# Shaping a nanobody against holo-[acyl-carrier-protein] synthase

A phenylalanine on a helix, with greasy neighbours and charged residues nearby, marks our site on holo-[acyl-carrier-protein] synthase from a Gemmatimonadales bacterium. The binder is a 118-residue nanobody. Every structure and binding change here is computed, and none is measured in the lab.

Target sequence: MVSSVTLIGVGIDLIDLERVRTLLARKGEQAMTRFFSAGERDYLATRPDATGHAAARIAAKEAVYKAMQALDGARAIGWREIEVSRDGEGKPAIALHGLAARLSDESGGLRIQVSLTHSATSAGAIAIVEAP

Starting nanobody: EVQLVESGGGLVQPGGSLRLSCAASGYTVSRRYNGWYRQAPGKGREFVAAIELLGDTEYADSVKGRFTISRDNSKNTVYLQMNSLRAEDTAVYYCAAEYYFSGQSTYWGQGTQVTVSS

Here is the predicted structure of the unmutated complex.
């Protein structure tokens, strides 16, 4: 049961896997280092379907980004400042860095929940961002 | 809601320069594929320049070396610097934006007129 919280925002994003595949084929390491932390890159390197997992993570970053836009200054949040990590049960979770972390601290510590999915052709994510 | 507003067009002599601006709202320019297109009287809309979300640029052959696309993330604005203008550059210039990863419909501005005439 969720106690009293303030809803900051909800974000959703849907991505075409082919566009991610095209970007990675053309820009490889540049794209990987622009979008992903070292930890994210290590995780993706272990995956047989790296494109699907990469796309889902880009979608999650965008969904969280959208959900945070009610916060003053959030427009400047970068791709790597929203890291898709794993919790103690191995489920996707969000770790914030840089400006995103500072905005979270200023709001009393944001609670972020995400759900990620992908098919053969698409990846998507939803994010819910709350303040205590 | 995405909204794109062009400005900076006008009348200029051959060899002159203009800088076009595209002020964006409802999206962040650094997270989108942004482009400039133009349409001369009696012709179809043609590609001029683009800046993709990683910052790489692309130009039509007819404008390479004369035009420069850039963006200012703090002002959420995309620019087209046009140097060494020629009569053939006369057109209405449109800015455009696309969320690269989804292939959604391109958003267009209203256009700004550039006229190169002596």
């Amino acid at each position: 049961m969720v106690s009293s919280v303030t809803l900051i925002g909800v974000g959703i994003d849907l991505i075409d896997l082919e566009r991610v595949r095209t970007l990675l084929a053309r820009k490889g390491e540049q794209a990987m280092t622009r979008f992903f932390s070292a930890g994210e890159r290590d995780y993706l390197a272990t995956r047989p379907d790296a494109t699907g997992h990469a796309a889902a993570r880009i979608a999650a970053k965008e969904a969280v980004y959208k959900a945070m836009q009610a916060l003053d200054g959030a427009r400047a949040i970068g791709w790597r400042e929203i890291e898709v990590s794993r919790d103690g049960e191995g489920k996707p979770a969000i770790a914030l860095h840089g400006l995103a972390a500072r905005l979270s601290d200023e709001s009393g510590g944001l609670r972020i929940q995400v759900s990620l999915t992908h098919s053969a052709t698409s990846a998507g994510a939803i994010a819910i961002v709350e303040a205590p | 809601e995405v909204q794109l507003v062009e400005s900076g067009g006008g009348l200029v002599q051959p060899g002159g320069s203009l800088r076009l601006s595209c002020a964006a709202s409802g999206y962040t320019v650094s997270r989108r594929y942004n482009g400039w297109y133009r349409q001369a009287p009696g012709k179809g809309r043609e590609f001029v320049a683009a800046i993709e979300l990683l910052g790489d640029t692309e130009y039509a052959d007819s404008v390479k070396g004369r035009f420069t696309i850039s963006r200012d993330n703090s002002k959420n604005t995309v620019y087209l610097q046009m140097n060494s203008l020629r009569a053939e550059d006369t057109a209405v210039y449109y800015c455009a934006a696309e969320y690269y990863f989804s292939g959604q419909s391109t958003y267009w501005g209203q256009g700004t007129q550039v006229t190169v005439s002596s």

Numbering runs sequentially along each chain, without an antibody scheme. In the starting model, the target's phenylalanine, F35, meets binder L53 and L54 from the CDR2 loop and F101 from CDR3, while CDR1 faces target E62, Y65, R75 and W79. Each step makes substitutions in the baseline, the best binder design so far.

## Step 1: T28S

If T28S is introduced, the predicted verdict is improvement. In CDR1, T28 hydrogen-bonds to target Y65 and rests against R75, whereas serine, a methyl group smaller, only grazes them. Hydrogen bonds appear elsewhere, from the backbone of binder S30 to target R34 and from framework N76 to target R75, so the smaller residue may let the loop settle better. T28S is kept.

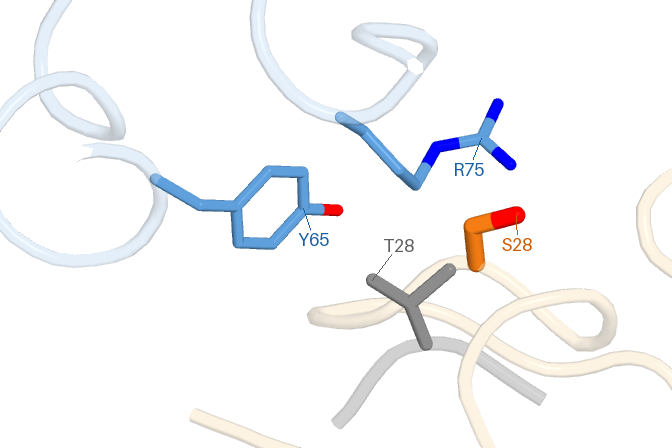
T28S beside target Y65 and R75, with the old side chain gray, the new one orange and target residues blue. Only one of the repeated predictions is pictured each time, with dashes for its possible hydrogen bonds; a bond that most other predictions lack is treated as absent in the text.

## Step 2: Y100T

Built from the baseline, the Y100T variant is predicted to be much the weaker binder. In CDR3, Y100 lies against target R19 and L23, hydrogen-bonding to R19 through both its backbone and its side chain. With threonine, the nanobody cannot be placed reliably. Threonine keeps a hydroxyl but probably lacks the ring's reach and surface. Y100 stays.

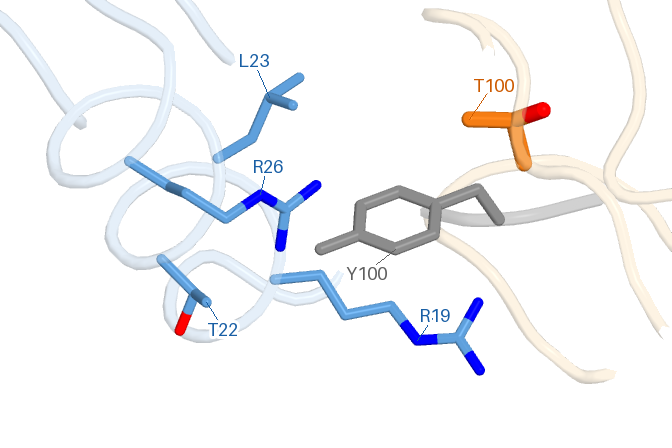
Y100T with target R19, T22, L23 and R26.

## Step 3: G103P and S105E

The modelled effect of G103P with S105E is improved target engagement. In CDR3, G103 only brushes target R19, while proline rests against it, and binder Y99 gains contact with target I15. Position 105 has no lasting contact before or after. Proline may add surface and stiffen the loop, but neither substitution is tested alone. Both enter the baseline.

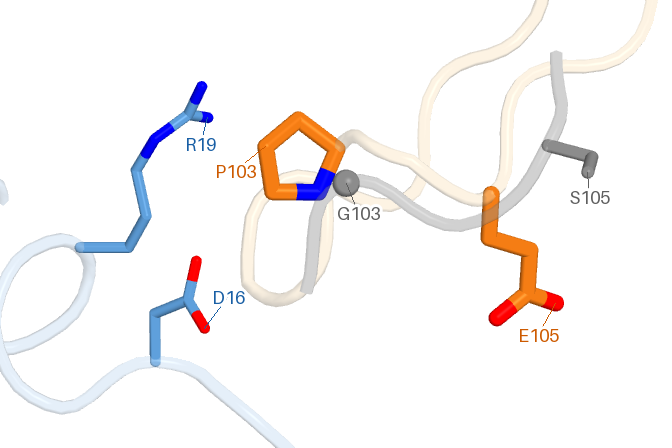
G103P and S105E with target D16 and R19.

## Step 4: R32Y

When R32Y is applied, binding is expected to weaken. This CDR1 arginine pairs with target E62 in the starting model, but it has no stable partner in the current baseline, and tyrosine finds none. Binder L54 gains contact with target L23, while framework R71 approaches target R34. Repulsion between those arginines could contribute to the loss. R32 stays.

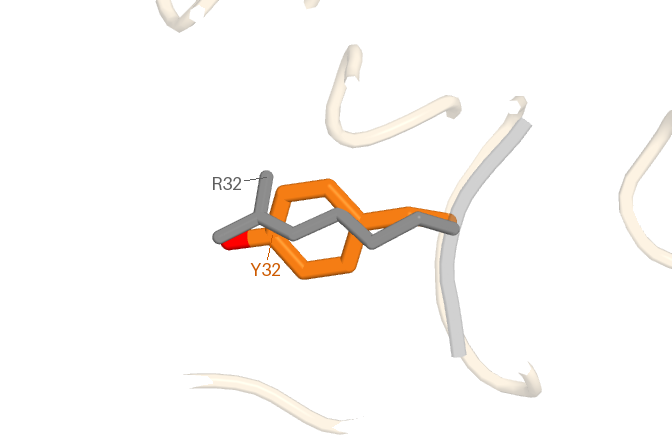
R32Y, with no target residue near enough to draw.

## Step 5: V29I

If V29I is introduced, the prediction is essentially no change. Neither residue at this CDR1 position holds a contact with the target, so the extra carbon presumably has little to act on. The baseline keeps valine.

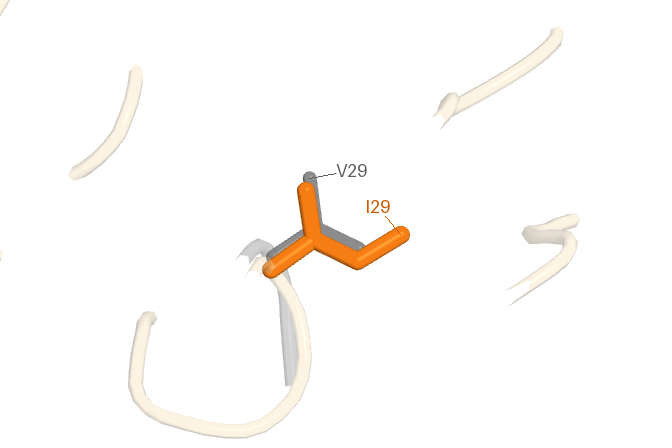
V29I, with no target residue within drawing distance.

## Step 6: Y100Q and F101D

The variant with Y100Q and F101D is computed to bind far more weakly. Binder F101 sits among target I15, V20, L23, F35 and I58, touches R19, and makes a backbone-to-backbone hydrogen bond with D16. With both CDR3 rings gone, no dependable binding arrangement emerges. Aspartate should suit that hydrophobic pocket poorly, although its cost cannot be separated from losing the tyrosine against target R19 and L23. Both are discarded.

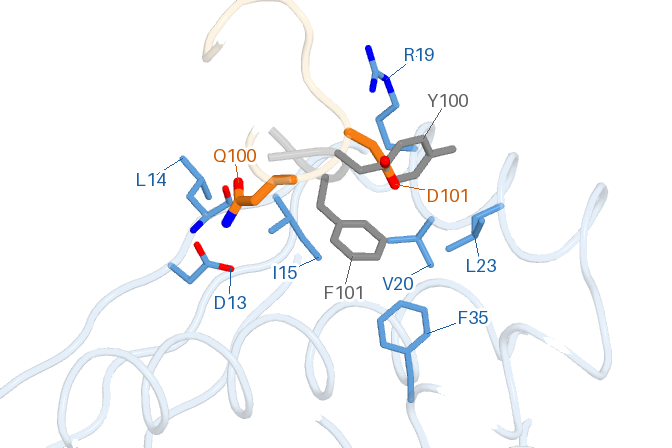
Y100Q and F101D laid onto the earlier design's pose, with target residues including I15, R19, V20, L23 and F35.

## Step 7: S28T, S30R and P103G

Together, S28T, S30R and P103G sharply reduce predicted engagement. In CDR1, the restored T28 hydrogen-bonds to the backbone of target R75, but position 30 trades its backbone hydrogen bond to target R34 for a positive charge beside that arginine. In CDR3, glycine gives up most of proline's contact with target R19. Repulsion and lost packing are both plausible causes. The baseline stands.

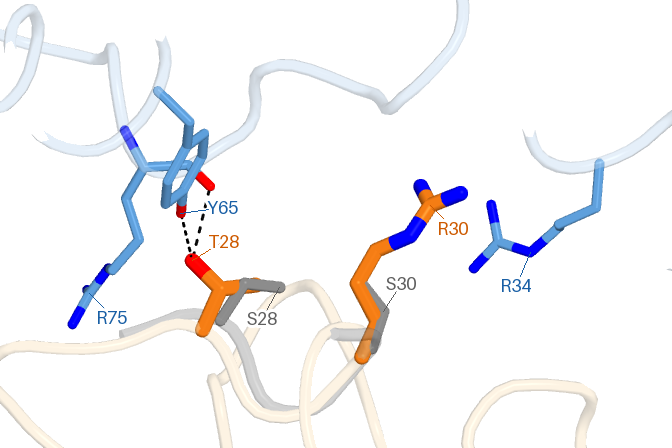
S28T and S30R with target R34, Y65 and R75.

## Step 8: S28T and Y100L

When S28T and Y100L are applied, binding is expected to weaken greatly. The variant's placement is too uncertain to read contacts from. Leucine is hydrophobic, but it cannot reproduce tyrosine's side-chain hydrogen bond to the backbone of target R19. That reading fits step 2, though undoing the favourable serine in CDR1 may also cost something. Neither is kept.

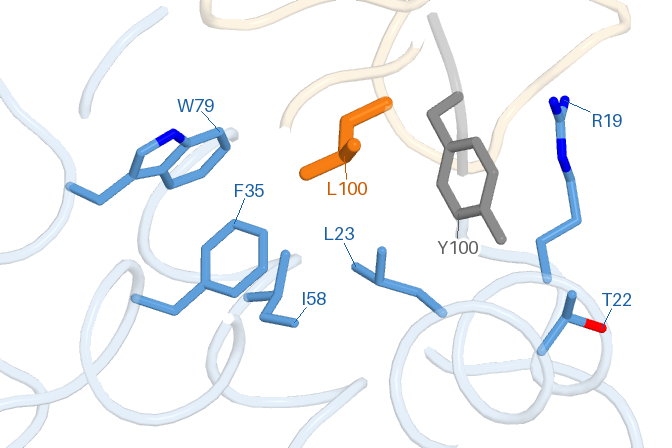
Y100L with target residues including R19, T22 and L23.

## Step 9: Y33I, L53I and E98Q

If Y33I, L53I and E98Q are introduced, the predicted verdict is a large improvement. Position 33 in CDR1 has no persistent target contact either way. In CDR2, I53 keeps target F35 and adds L23, without leucine's backbone hydrogen bond to R34. In CDR3, Q98 only skims target R19, where glutamate makes a salt bridge.

Elsewhere, binder L54 also reaches target L23, binder Y100 hydrogen-bonds to that leucine's backbone, and binder E52 loses its salt bridge to target R26. A closer fit around target L23 may outweigh the lost charge pairs, but no single substitution can claim the gain. All three are carried forward.

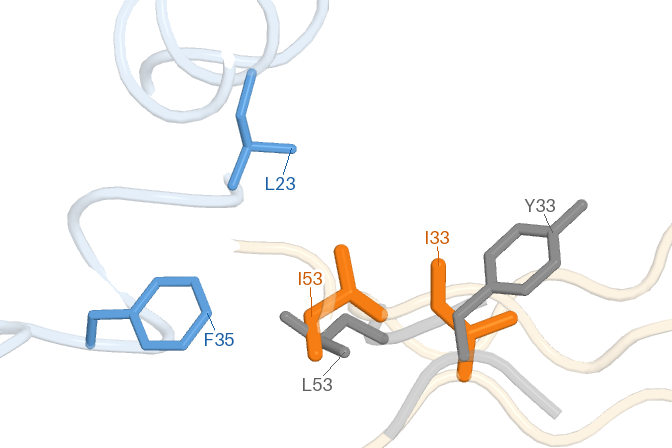
L53I and Y33I with target L23 and F35.

## Step 10: S30T and Y99F

The variant with S30T and Y99F is modelled as neither stronger nor weaker. In CDR1, threonine preserves the backbone hydrogen bond to target R34. In CDR3, removing the hydroxyl of Y99 loses the hydrogen bond and packing with target D13, but the ring keeps I15 and E62 and adds W79. The backbone of binder S28 also bonds to target Y65. Gains and losses may cancel, and the baseline is unchanged.

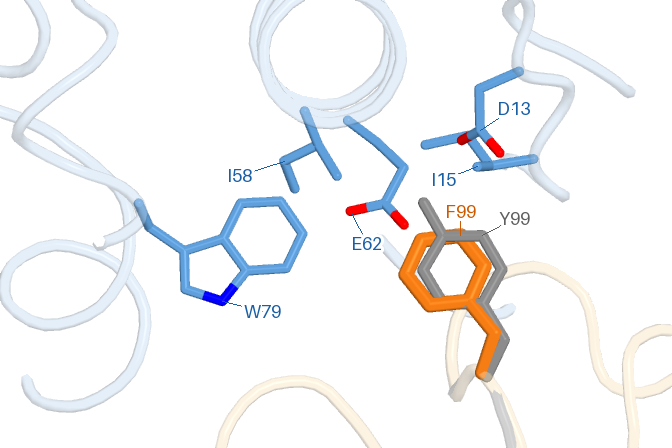
Y99F with target D13, I15, I58, E62 and W79.

## Step 11: Y100N

The computed effect of Y100N is greatly reduced engagement. Asparagine retains the hydrogen bond from its own backbone to target R19, but loses tyrosine's packing against R19 and L23 and the bonds to their backbones. Other contacts shift too, with binder I53 leaving target L23 and bonding to R34. As with threonine, a short polar side chain seems unable to span this stretch of helix. Y100 stays.

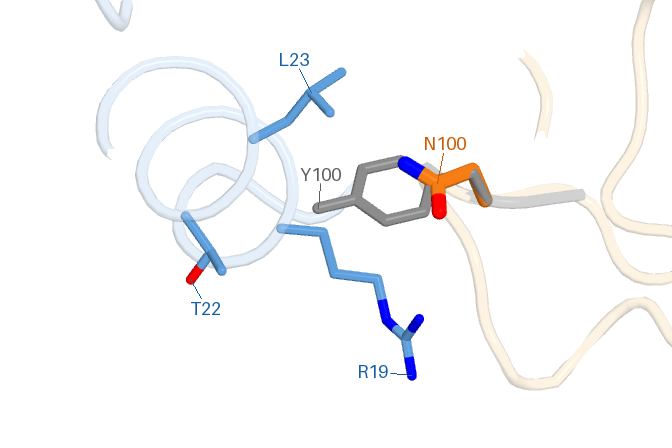
Y100N with target R19, T22 and L23.

## Step 12: R31F and R32E

When R31F and R32E are applied, predicted binding weakens severely. In this baseline, both CDR1 arginines form salt bridges with target E62. Binder R31 also lies against target Y65 and W79 and hydrogen-bonds to the backbone of I77. Phenylalanine touches target E62 and W79 without those polar bonds, and glutamate finds no regular partner. Losing positive charge beside an acidic residue is a likely explanation for the pair's effect. Both are dropped.

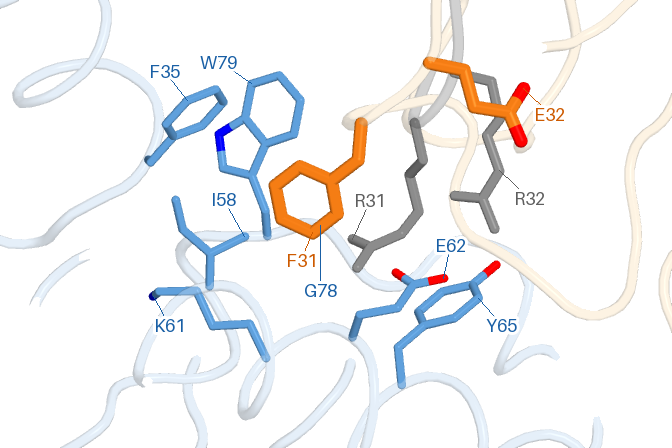
R31F and R32E with target residues including K61, E62, Y65 and W79.

## Step 13: F101Y

If F101Y is introduced, the predicted verdict is severe impairment. Tyrosine meets the same hydrophobic pocket residues and keeps the backbone bond to target D16, while neighbouring binder Y100 loses its bond to the backbone of target L23. These contacts hardly explain so large a drop. One possibility is the cost of burying a hydroxyl among nonpolar side chains. F101 stays.

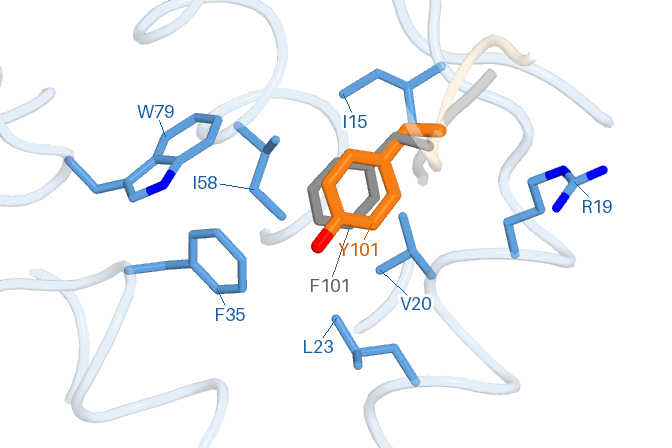
F101Y with target residues including I15, V20, L23, F35 and I58.

## Step 14: I53L

The I53L variant is predicted to bind about as well as the baseline. Restored to CDR2, leucine touches target L23 and F35 just as isoleucine does. This suggests that the gain in step 9 owes more to Y33I, E98Q or both than to L53I. The baseline keeps isoleucine.

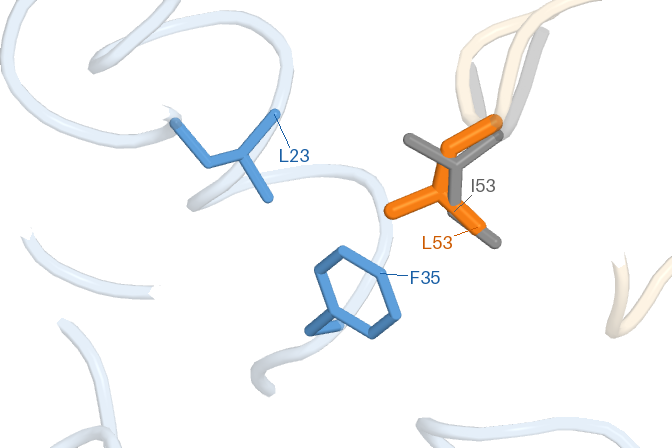
I53L with target L23 and F35.

## Step 15: R31G and S102T

Together, R31G and S102T leave modelled engagement far below the baseline, with no trustworthy placement of the nanobody. Glycine removes the CDR1 side chain that reaches target E62, Y65, I77 and W79, whereas S102 in CDR3 has only glancing contact with target L14 and D16. The lost arginine is the likelier cause, though it is not isolated. Neither is kept.

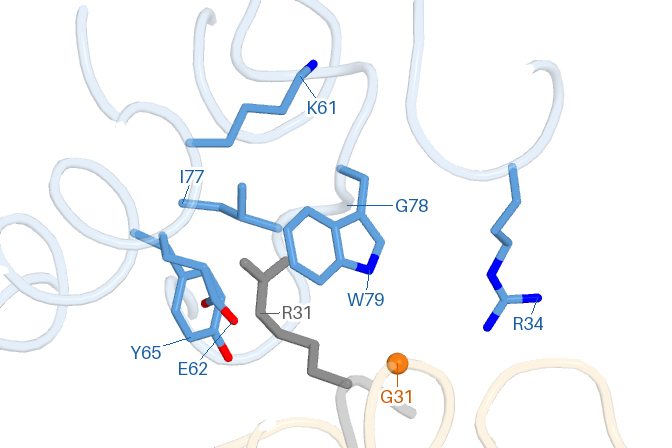
R31G with target residues including E62, Y65, I77 and W79.

## The resulting design

The best design carries T28S, Y33I, L53I, E98Q, G103P and S105E. Its interface is confidently modelled, and it is predicted to bind far better than the starting nanobody.

Final sequence: EVQLVESGGGLVQPGGSLRLSCAASGYSVSRRINGWYRQAPGKGREFVAAIEILGDTEYADSVKGRFTISRDNSKNTVYLQMNSLRAEDTAVYYCAAQYYFSPQETYWGQGTQVTVSS

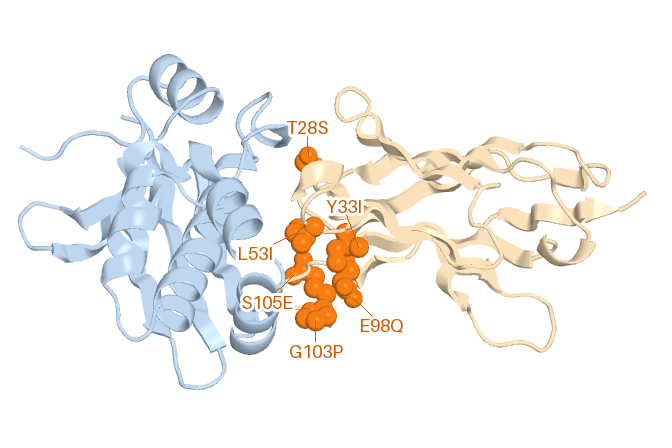
The whole final complex, with the target pale blue, the binder pale orange and side chains that differ from the start as orange spheres.

## What this target wants

The predictions favor an aromatic pair in CDR3: phenylalanine at 101 for the target pocket of I15, V20, L23, F35 and I58, and tyrosine at 100 to lie along target R19 and L23 and bond to their backbones. In CDR2, leucine or isoleucine at 53 extends the hydrophobic contact alongside L54. In CDR1, they favor arginines at 31 and 32 facing target E62, although position 31 is only tested in combinations, and serine over threonine at 28. Binder P103 with E105, and I33 with Q98, are supported as groups.

The predictions argue against short polar residues at binder position 100 and even an added hydroxyl at 101. Combined substitutions also warn against stripping positive charge from beside target E62 or placing it next to target R34.